The target is an endospore appendages core domain-containing protein from Legionellaceae. Its site combines short stretches of strand with loops, one of which presents a methionine and a tryptophan side by side. The binder is an antibody Fv, numbered sequentially along each chain. All structures and effects on binding come from computation; none is measured.

Target: MMKQLNILFLTISMLFTAHQAQAMNLDLAPKGDKVLTNNTMWTIHATCHIHASSAKKTIKIHGVKNNSQVNGKSLNAGQTTSMTVYAEKTVQVTAEPGAQVSIMNLSNEAVQAVCST

Starting design: VH: DVQLQESGPSLVKPSQTLSLTCSVTGDSITSDDRSWIRKFPGNRLEYMGYVSYIGNTYYNPSLKSRISITRDTSKNQYYLDLNSVTTEDTATYYCANGAEPYWGQGTLVTVSA VL: DIVLTQSPATLSVTPGNSVSLSCRASQSILKDLHWYQQKSHESPRLLIKAASTLLSGIPSRFSGSGSGTDFTLSINSVETEDFGMYFCQQRHNSNLTFGGGTKLEIK

A model of the two together, with the target as the first chain:
């Protein structure tokens, strides 16, 4: 387990697992990446609203641990999928208990997402 | 091979604290979430709570403030404390891990005067 | 609390026949329903996660279906090793409740 991932992991985990959290703000810098984790013993069902420019951008999502779904497509550990995002796109996410994903912004522009359950 | 084994008293008197230990082998207790579950006479199962891999706890509200789950990473053990027990706490207690749990074999605890 | 109601309480079957076990939730839990088997003197074993995903090592005669409030565990061609208790569990919210169980016994 990489020390860098552990530090980022704890920060993101608190946002995901906060009992008072209503929405999570996810900022993906150009060429940046984030790791997200479901730190609970139940399945999280979230809707993420993307805020980005109208130009099409590629986001790469890699399953690290346990199972997740993105728009109904399974993302098991070791699997990778790509998606095109732009403007005000909505993405449905299901994260099983302990699920972890790595999200990479392959574009040269920032992408923001606001996720709520 | 991950194995979990419960240990502790088989008999506890009412009003006392029930204290159980789960010993984990084949895995570090910090690599997964660690749970306590009990099965009452009559086959009713109750999820009691867990300690997450980073050390945060969650407790079933039905146990009020009677429950505490703690861990000792140096011993690779985690613990259940249930305060102020009554005969209605008589059950088989299991420790278990994660979302796809490996369960311990269970330990019967009788609460009786 | 999300209440899970399992039926029947006891199901008697001759080996070789097929059976279906019901679990009904008091509110929609989407597909966040899991099935466990517990044989005499053993710990519970997870069979199916997320309503229909069969765990590795579980015989293919087991299957799960359903979403929302109505869920079914099916066993095609019951074998003598399948007798025991079957429990459903929801992991839709933090309450993590179990059903009351169905006893599968030899007819």
């Amino acid at each position: 387990m990489m020390k860098q991932l552990n530090i980022l992991f704890l920060t993101i985990s608190m946002l995901f697992t906060a009992h008072q959290a209503q929405a999570m703000n996810l900022d993906l810098a150009p060429k940046g990446d984030k790791v997200l984790t479901n730190n609970t013993m139940w399945t999280i069902h979230a809707t993420c609203h993307i805020h980005a420019s109208s130009a099409k951008k590629t986001i790469k999502i890699h399953g690290v641990k346990n199972n997740s779904q993105v728009n109904g497509k399974s993302l098991n550990a070791g699997q990778t999928t790509s998606m095109t995002v732009y403007a005000e796109k909505t993405v449905q996410v299901t994260a099983e208990p302990g699920a972890q994903v790595s999200i990479m912004n392959l574009s040269n522009e920032a992408v923001q997402a606001v996720c709520s359950t | 091979d991950v194995q979990l084994q419960e240990s502790g008293p088989s008999l506890v008197k009412p009003s006392q604290t029930l204290s159980l230990t789960c010993s984990v082998t084949g895995d570090s207790i910090t690599s997964d979430d660690r749970s306590w579950i009990r099965k009452f006479p009559g086959n009713r199962l109750e999820y009691m709570g867990y300690v997450s891999y980073i050390g945060n706890t969650y407790y079933n509200p039905s146990l009020k403030s009677r429950i505490s789950i703690t861990r000792d990473t140096s011993k690779n053990q985690y613990y259940l404390d249930l305060n102020s027990v009554t005969t209605e706490d008589t059950a088989t207690y299991y420790c278990a891990n994660g979302a796809e749990p490996y369960w311990g074999q269970g330990t019967l605890v009788t609460v009786s005067a | 609390d999300i209440v899970l109601t399992q039926s029947p309480a006891t199901l008697s079957v001759t080996p070789g026949n097929s059976v279906s076990l019901s679990c009904r939730a008091s509110q929609s839990i989407l597909k966040d329903l899991h099935w466990y088997q517990q044989k005499s003197h053993e710990s519970p074993r997870l069979l199916i996660k997320a309503a229909s995903t069969l765990l590795s090592g579980i015989p293919s005669r087991f299957s799960g279906s359903g979403s929302g409030t109505d869920f079914t565990l099916s066993i095609n061609s019951v074998e003598t090793e399948d007798f025991g208790m079957y429990f459903c569990q929801q992991r839709h919210n933090s309450n993590l409740t179990f059903g009351g169980g169905t006893k599968l016994e030899i007819k």

At the start, heavy-chain D33 and Y50 and light-chain L96 surround target M41. Light-chain R91 and S94 lie against target W42, and R91 also hydrogen-bonds to the target backbone at M41 and T43. Light-chain L30 and D32 meet target H45, while heavy-chain Y53 hydrogen-bonds to target N39. On another target loop, P97 touches heavy-chain A99 and E96 forms a salt bridge with light-chain K49. Each step is made from, and compared with, the best design so far, called the reference.

The first step, heavy-chain E100F, gives a predicted gain and becomes the reference. The glutamate has no steady contact, whereas the phenylalanine rests against target E96. Removing a negative charge near that acidic residue may help, as may the added packing. The gain comes although heavy-chain Y53 loses its hydrogen bond to target N39.

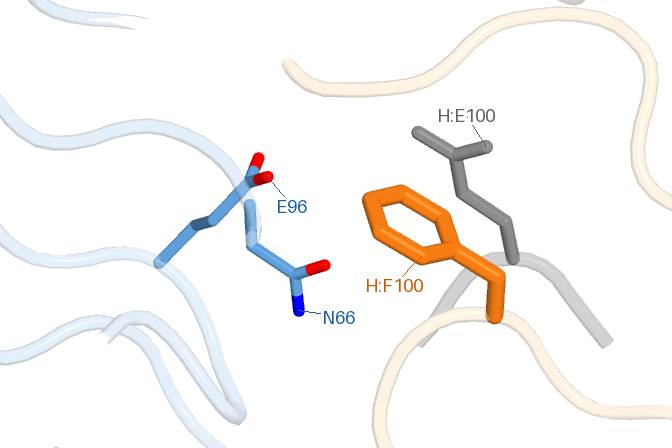
Heavy-chain E100F, with the old side chain in gray, the new one in orange, and target N66 and E96 in blue. Dashes in these pictures mark polar contacts in a single prediction; only those that persist from model to model count as bonds in the text.

Heavy-chain G98S + light-chain H92Y ranks far lower. In the reference, the glycine only grazes target M41, and the histidine grazes target W42, T43 and H45. The variant cannot be placed reliably on the target, and such light contacts do not explain the loss.

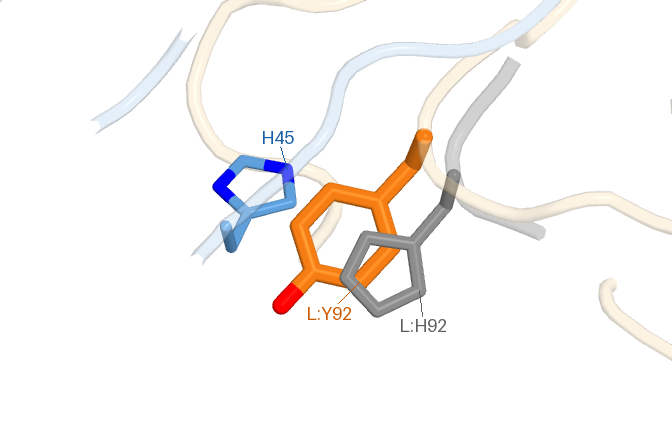
Light-chain H92Y beside target H45.

Heavy-chain S35N + Y50L + G98Y with light-chain L96P brings a large predicted loss and leaves the binding geometry uncertain. All four original residues border target M41, Y50 and L96 closely and the others marginally. Rebuilding so much of the methionine's surroundings probably spoils the fit, though no single mutation can be blamed.

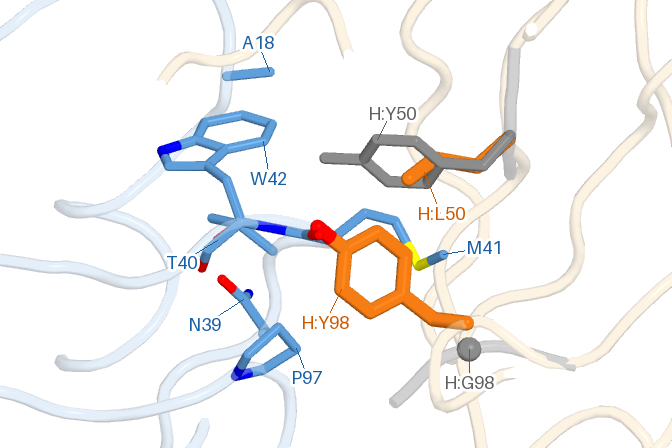
Heavy-chain Y50L + G98Y with target T40, M41, W42 and P97.

With light-chain D32L + N93F, the design is expected to be a much weaker binder, and no dependable complex emerges. The aspartate lies against target T43 and hydrogen-bonds to target H45, a bond that a leucine side chain cannot make. That is a plausible cost, but the change at N93, on the edge of target W42, may also contribute.

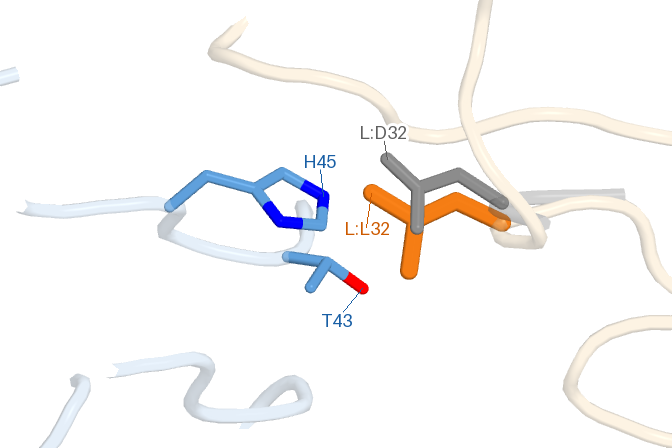
Light-chain D32L with target T43 and H45.

Heavy-chain Y59L + light-chain L30R ranks lower. Neither residue at heavy-chain 59 holds a target contact, and the arginine lies against target H45 as the leucine does. A compact nonpolar group may suit the histidine ring better than a flexible charged one, but the contacts do not settle the cause.

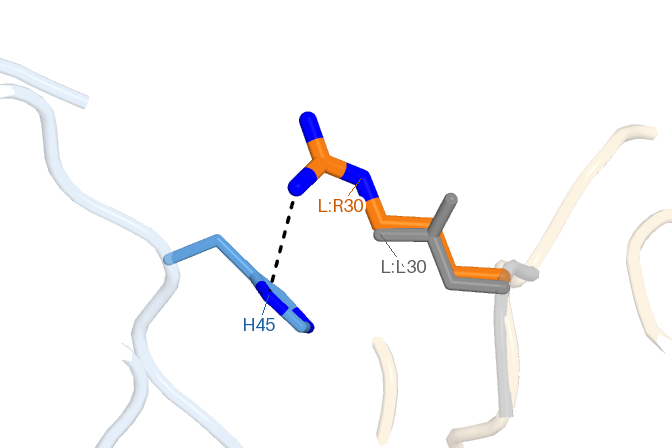
Light-chain L30R beside target H45.

The single mutation light-chain R91W produces a large predicted loss. The arginine runs along target W42 while its backbone hydrogen-bonds to that of target T43; with tryptophan, the complex is no longer modelled with confidence. A broad, rigid indole may not fit where the slender arginine does, and could disturb the backbone pairing.

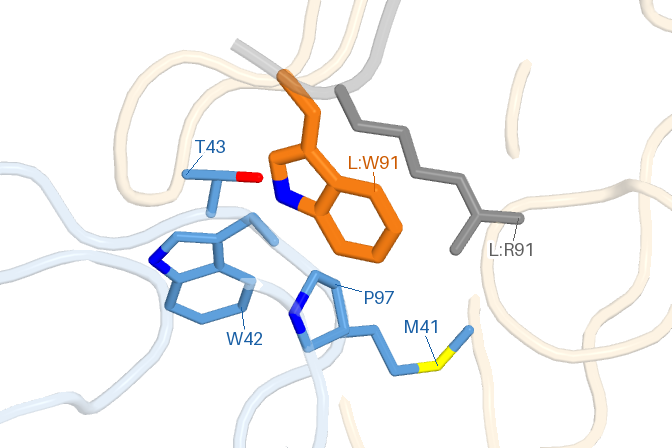
Light-chain R91W with target M41, W42, T43 and P97.

Heavy-chain A99E + light-chain N93F ranks far lower, without a reliable placement. The alanine offers target P97 a small nonpolar surface, and glutamate would bring both bulk and negative charge near target E96. However, N93F is shared with an earlier large loss, so either mutation could be responsible.

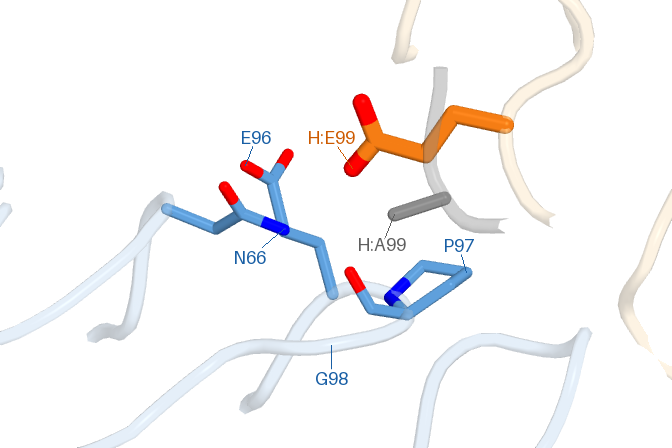
Heavy-chain A99E with target N66, E96, P97 and G98.

For heavy-chain F100R, the result is a predicted loss. The phenylalanine's contact with target E96 disappears, and the arginine finds no steady partner despite its complementary charge. Since phenylalanine outranks both glutamate and arginine here, packing appears to matter more than charge.

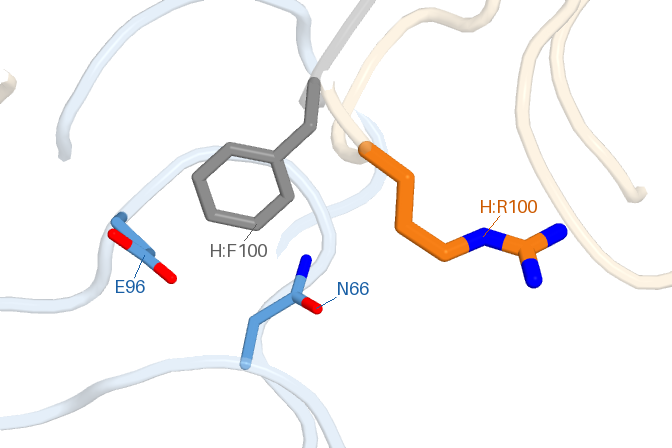
Heavy-chain F100R with target N66 and E96.

Heavy-chain Y53W + light-chain L30P is expected to be a far weaker binder. In the reference, the tyrosine hydrogen-bonds to target S13 and lies against target N39, and the leucine touches target H45. The variant's contacts cannot be assigned. Tryptophan may crowd its neighbours, proline may distort the light-chain loop, or both.

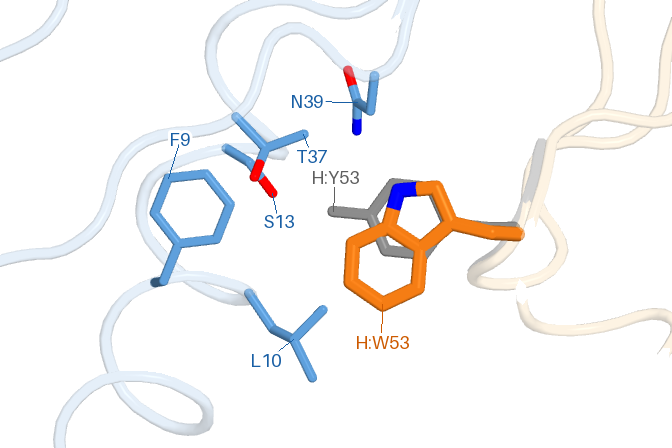
Heavy-chain Y53W with target S13, T37 and N39.

The next step combines heavy-chain N97G with light-chain R91P + N93D + L96K and ranks far lower, yielding no trustworthy complex. N97 has no steady contact and N93 only a marginal one. Proline, however, could disrupt the backbone pairing with target T43, and lysine would put a charge against nonpolar target M41. Their effects are not separated.

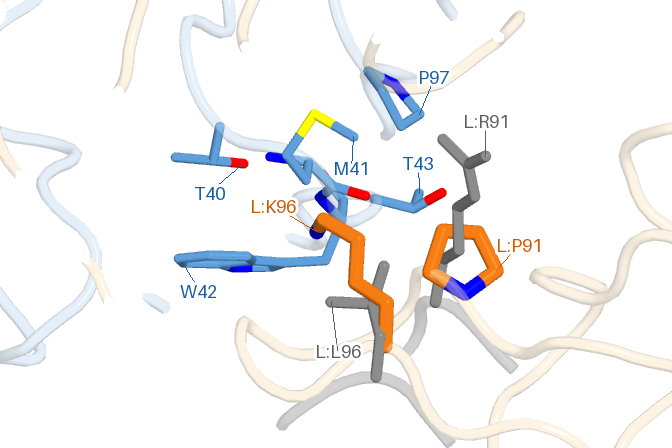
Light-chain R91P + L96K with target M41, W42 and T43.

Light-chain N93R alone causes a large predicted loss. The asparagine merely brushes target W42, yet the arginine variant has no well-defined position on the target. That contact does not account for so large an effect; an unsuitable charge or a change in loop shape might.

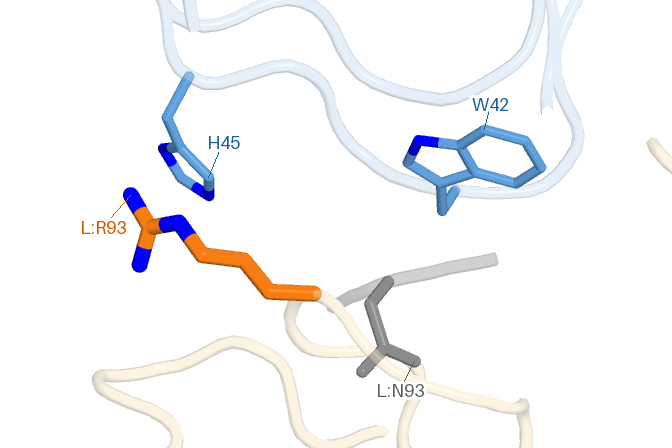
Light-chain N93R with target W42 and H45.

Heavy-chain D33L + Y53F gives a large predicted gain, and both mutations enter the reference. Where the aspartate touches only M41 of the target, the leucine reaches N39, T40, M41 and P97. The phenylalanine gives up the hydrogen bond to target S13, keeps target N39 and adds target T37, while heavy-chain S52 also comes against N39. Replacing a carboxylate beside the methionine with hydrocarbon plausibly improves packing and avoids the cost of stripping water from a charge, but the credit belongs to the pair.

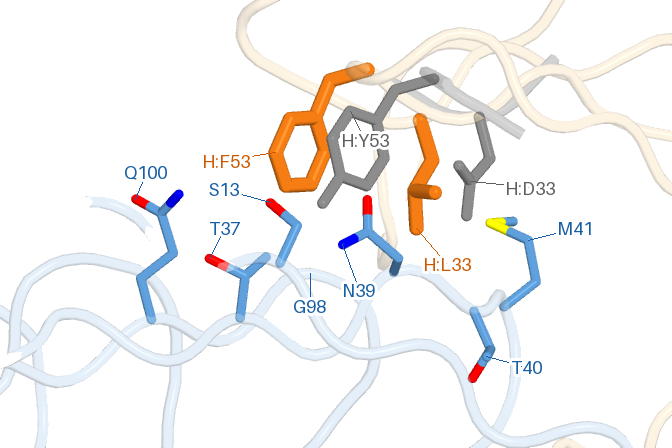
Heavy-chain D33L + Y53F with target S13, T37, N39, T40 and M41.

Heavy-chain S52D ranks about the same and is not kept. The aspartate preserves the serine's contact with target N39 and adds a hydrogen bond to it. That bond may do little more than repay the interactions with water that it displaces.

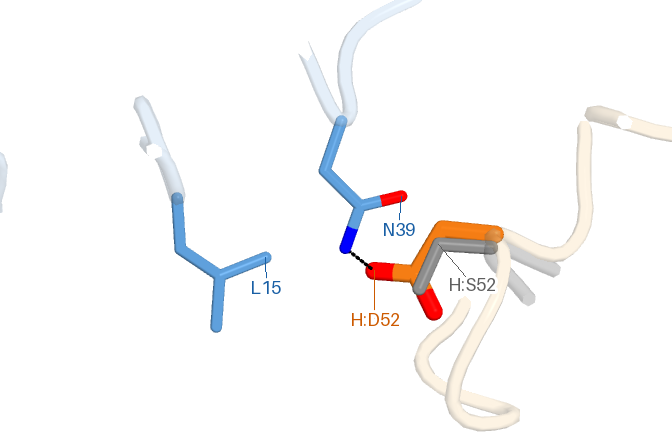
Heavy-chain S52D with target L15 and N39.

Heavy-chain I29V + S52D + T57A + Y58I is expected to be a stronger binder and becomes the reference. Positions 29 and 57 have no steady target contact before or after, and D52 again hydrogen-bonds to target N39. I58 reaches target A18, which the tyrosine does not, while heavy-chain Y47 loses contact with target M41. Because S52D alone is neutral, the new nonpolar contact is a reasonable explanation, though indirect or combined effects remain possible.

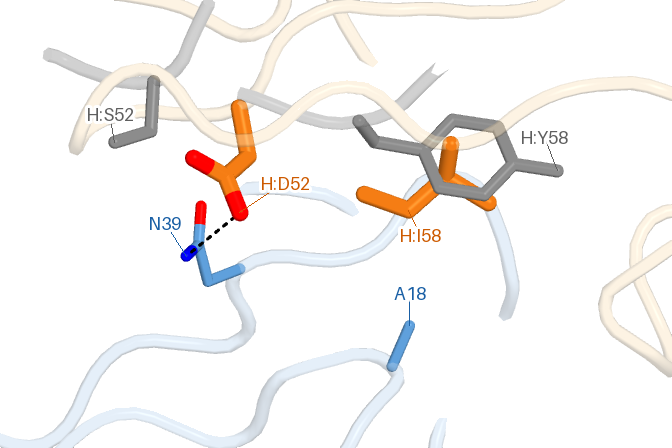
Heavy-chain S52D + Y58I with target A18 and N39.

Light-chain N93M leaves predicted binding essentially unchanged, and the reference stays. Like asparagine, methionine only skims target W42. Elsewhere, heavy-chain Y47 and F53 gain contacts with target M41 and K65, while heavy-chain A99 and F100 lose theirs with target P97 and E96. Tolerance of methionine suggests that length alone is not the difficulty with arginine here.

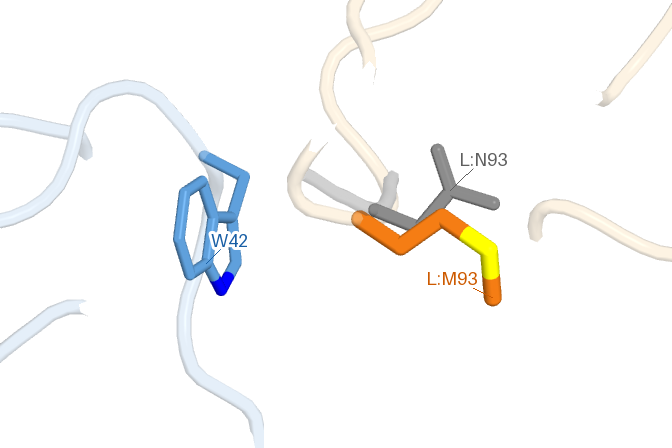
Light-chain N93M beside target W42.

Heavy-chain I54G + N56G + G98S with light-chain R91I ranks about level with the reference and is set aside. G54 loses the contact with target L15, and position 56 remains without a partner. I91 retains the backbone bond to target T43 but loses the contact with target W42 and the hydrogen bond to target M41. Heavy-chain A99 and F100 also disengage. In return, S98 hydrogen-bonds to target N66 and touches target P97, heavy-chain D32 and F53 reach target K65, and heavy-chain L33 reaches target G98. These changes appear to balance, so neither glycine at heavy-chain 98 nor arginine at light-chain 91 is indispensable in this setting.

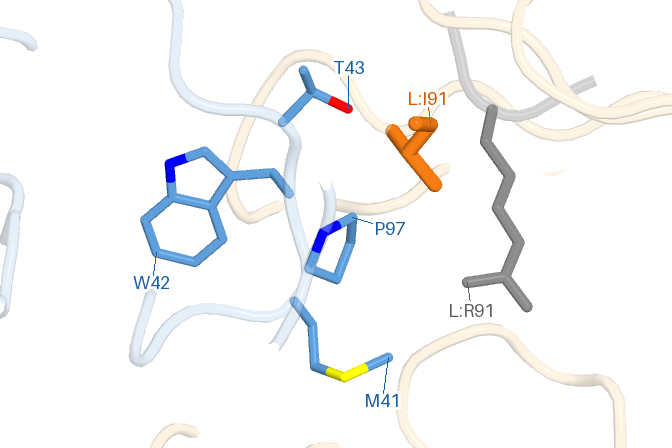
Light-chain R91I with target M41, W42, T43 and P97.

Heavy-chain L33V + G98Y results in a large predicted loss. The shorter valine keeps target M41 but no longer reaches target N39, T40 or P97. The tyrosine lies against target M41, P97 and G98, while heavy-chain F53, A99 and F100 lose contact with target G98, P97 and E96, respectively. The valine may leave a gap, and the tyrosine may push neighbouring residues away from the target loop.

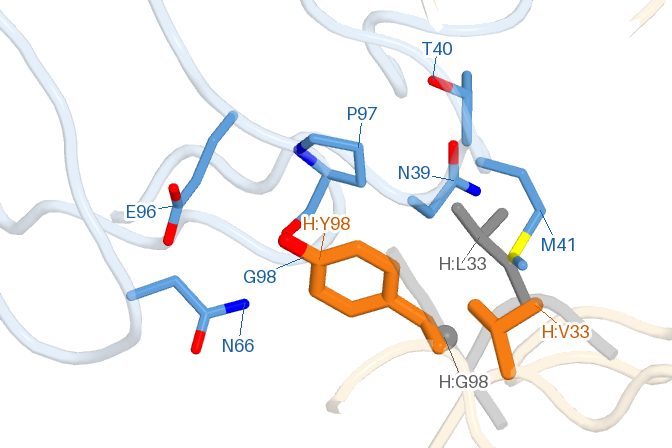
Heavy-chain L33V + G98Y with target N39, T40, M41, E96, P97 and G98.

The best design overall carries heavy-chain I29V + D33L + S52D + Y53F + T57A + Y58I + E100F and an unchanged light chain. It ranks far higher than the start, and its interface is predicted with confidence.

Final design: VH: DVQLQESGPSLVKPSQTLSLTCSVTGDSVTSDLRSWIRKFPGNRLEYMGYVDFIGNAIYNPSLKSRISITRDTSKNQYYLDLNSVTTEDTATYYCANGAFPYWGQGTLVTVSA VL: DIVLTQSPATLSVTPGNSVSLSCRASQSILKDLHWYQQKSHESPRLLIKAASTLLSGIPSRFSGSGSGTDFTLSINSVETEDFGMYFCQQRHNSNLTFGGGTKLEIK

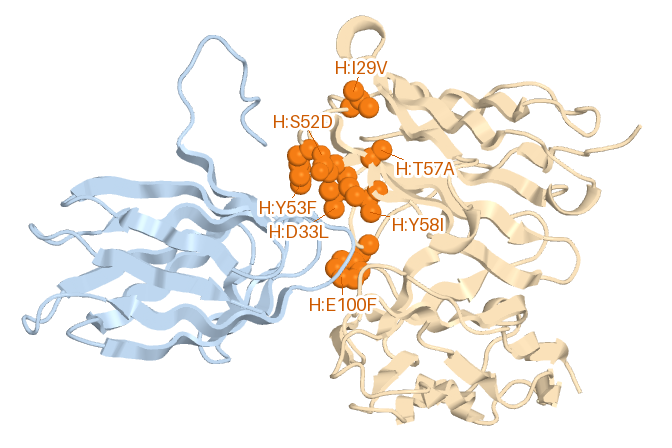
The final complex, with the target in pale blue, the binder in pale orange, and side chains that differ from the start as orange spheres.

The predictions favor a largely nonpolar enclosure for target M41 and W42, built from heavy-chain L33 and Y50 and light-chain L96, with heavy-chain F53 against target T37 and N39. At target E96 and P97, they favor the small heavy-chain A99 and aromatic F100, alongside the salt bridge from light-chain K49. Aliphatic heavy-chain I54 and I58 extend the interface to target L15 and A18. The polar contacts to preserve join light-chain D32 to target H45, the backbone of light-chain 91 to target T43, and heavy-chain S31 and D32 to target K65.

The clearest things to avoid are a charged residue at heavy-chain 100, tryptophan at light-chain 91 and arginine at light-chain 93. Prolines at light-chain contact positions, tyrosine at heavy-chain 98 and valine at heavy-chain 33 are also suspect, though seen only in combinations. On this surface, the predictions favor close-fitting nonpolar side chains framed by polar contacts, and an extra hydrogen bond or an opposite charge need not help by itself.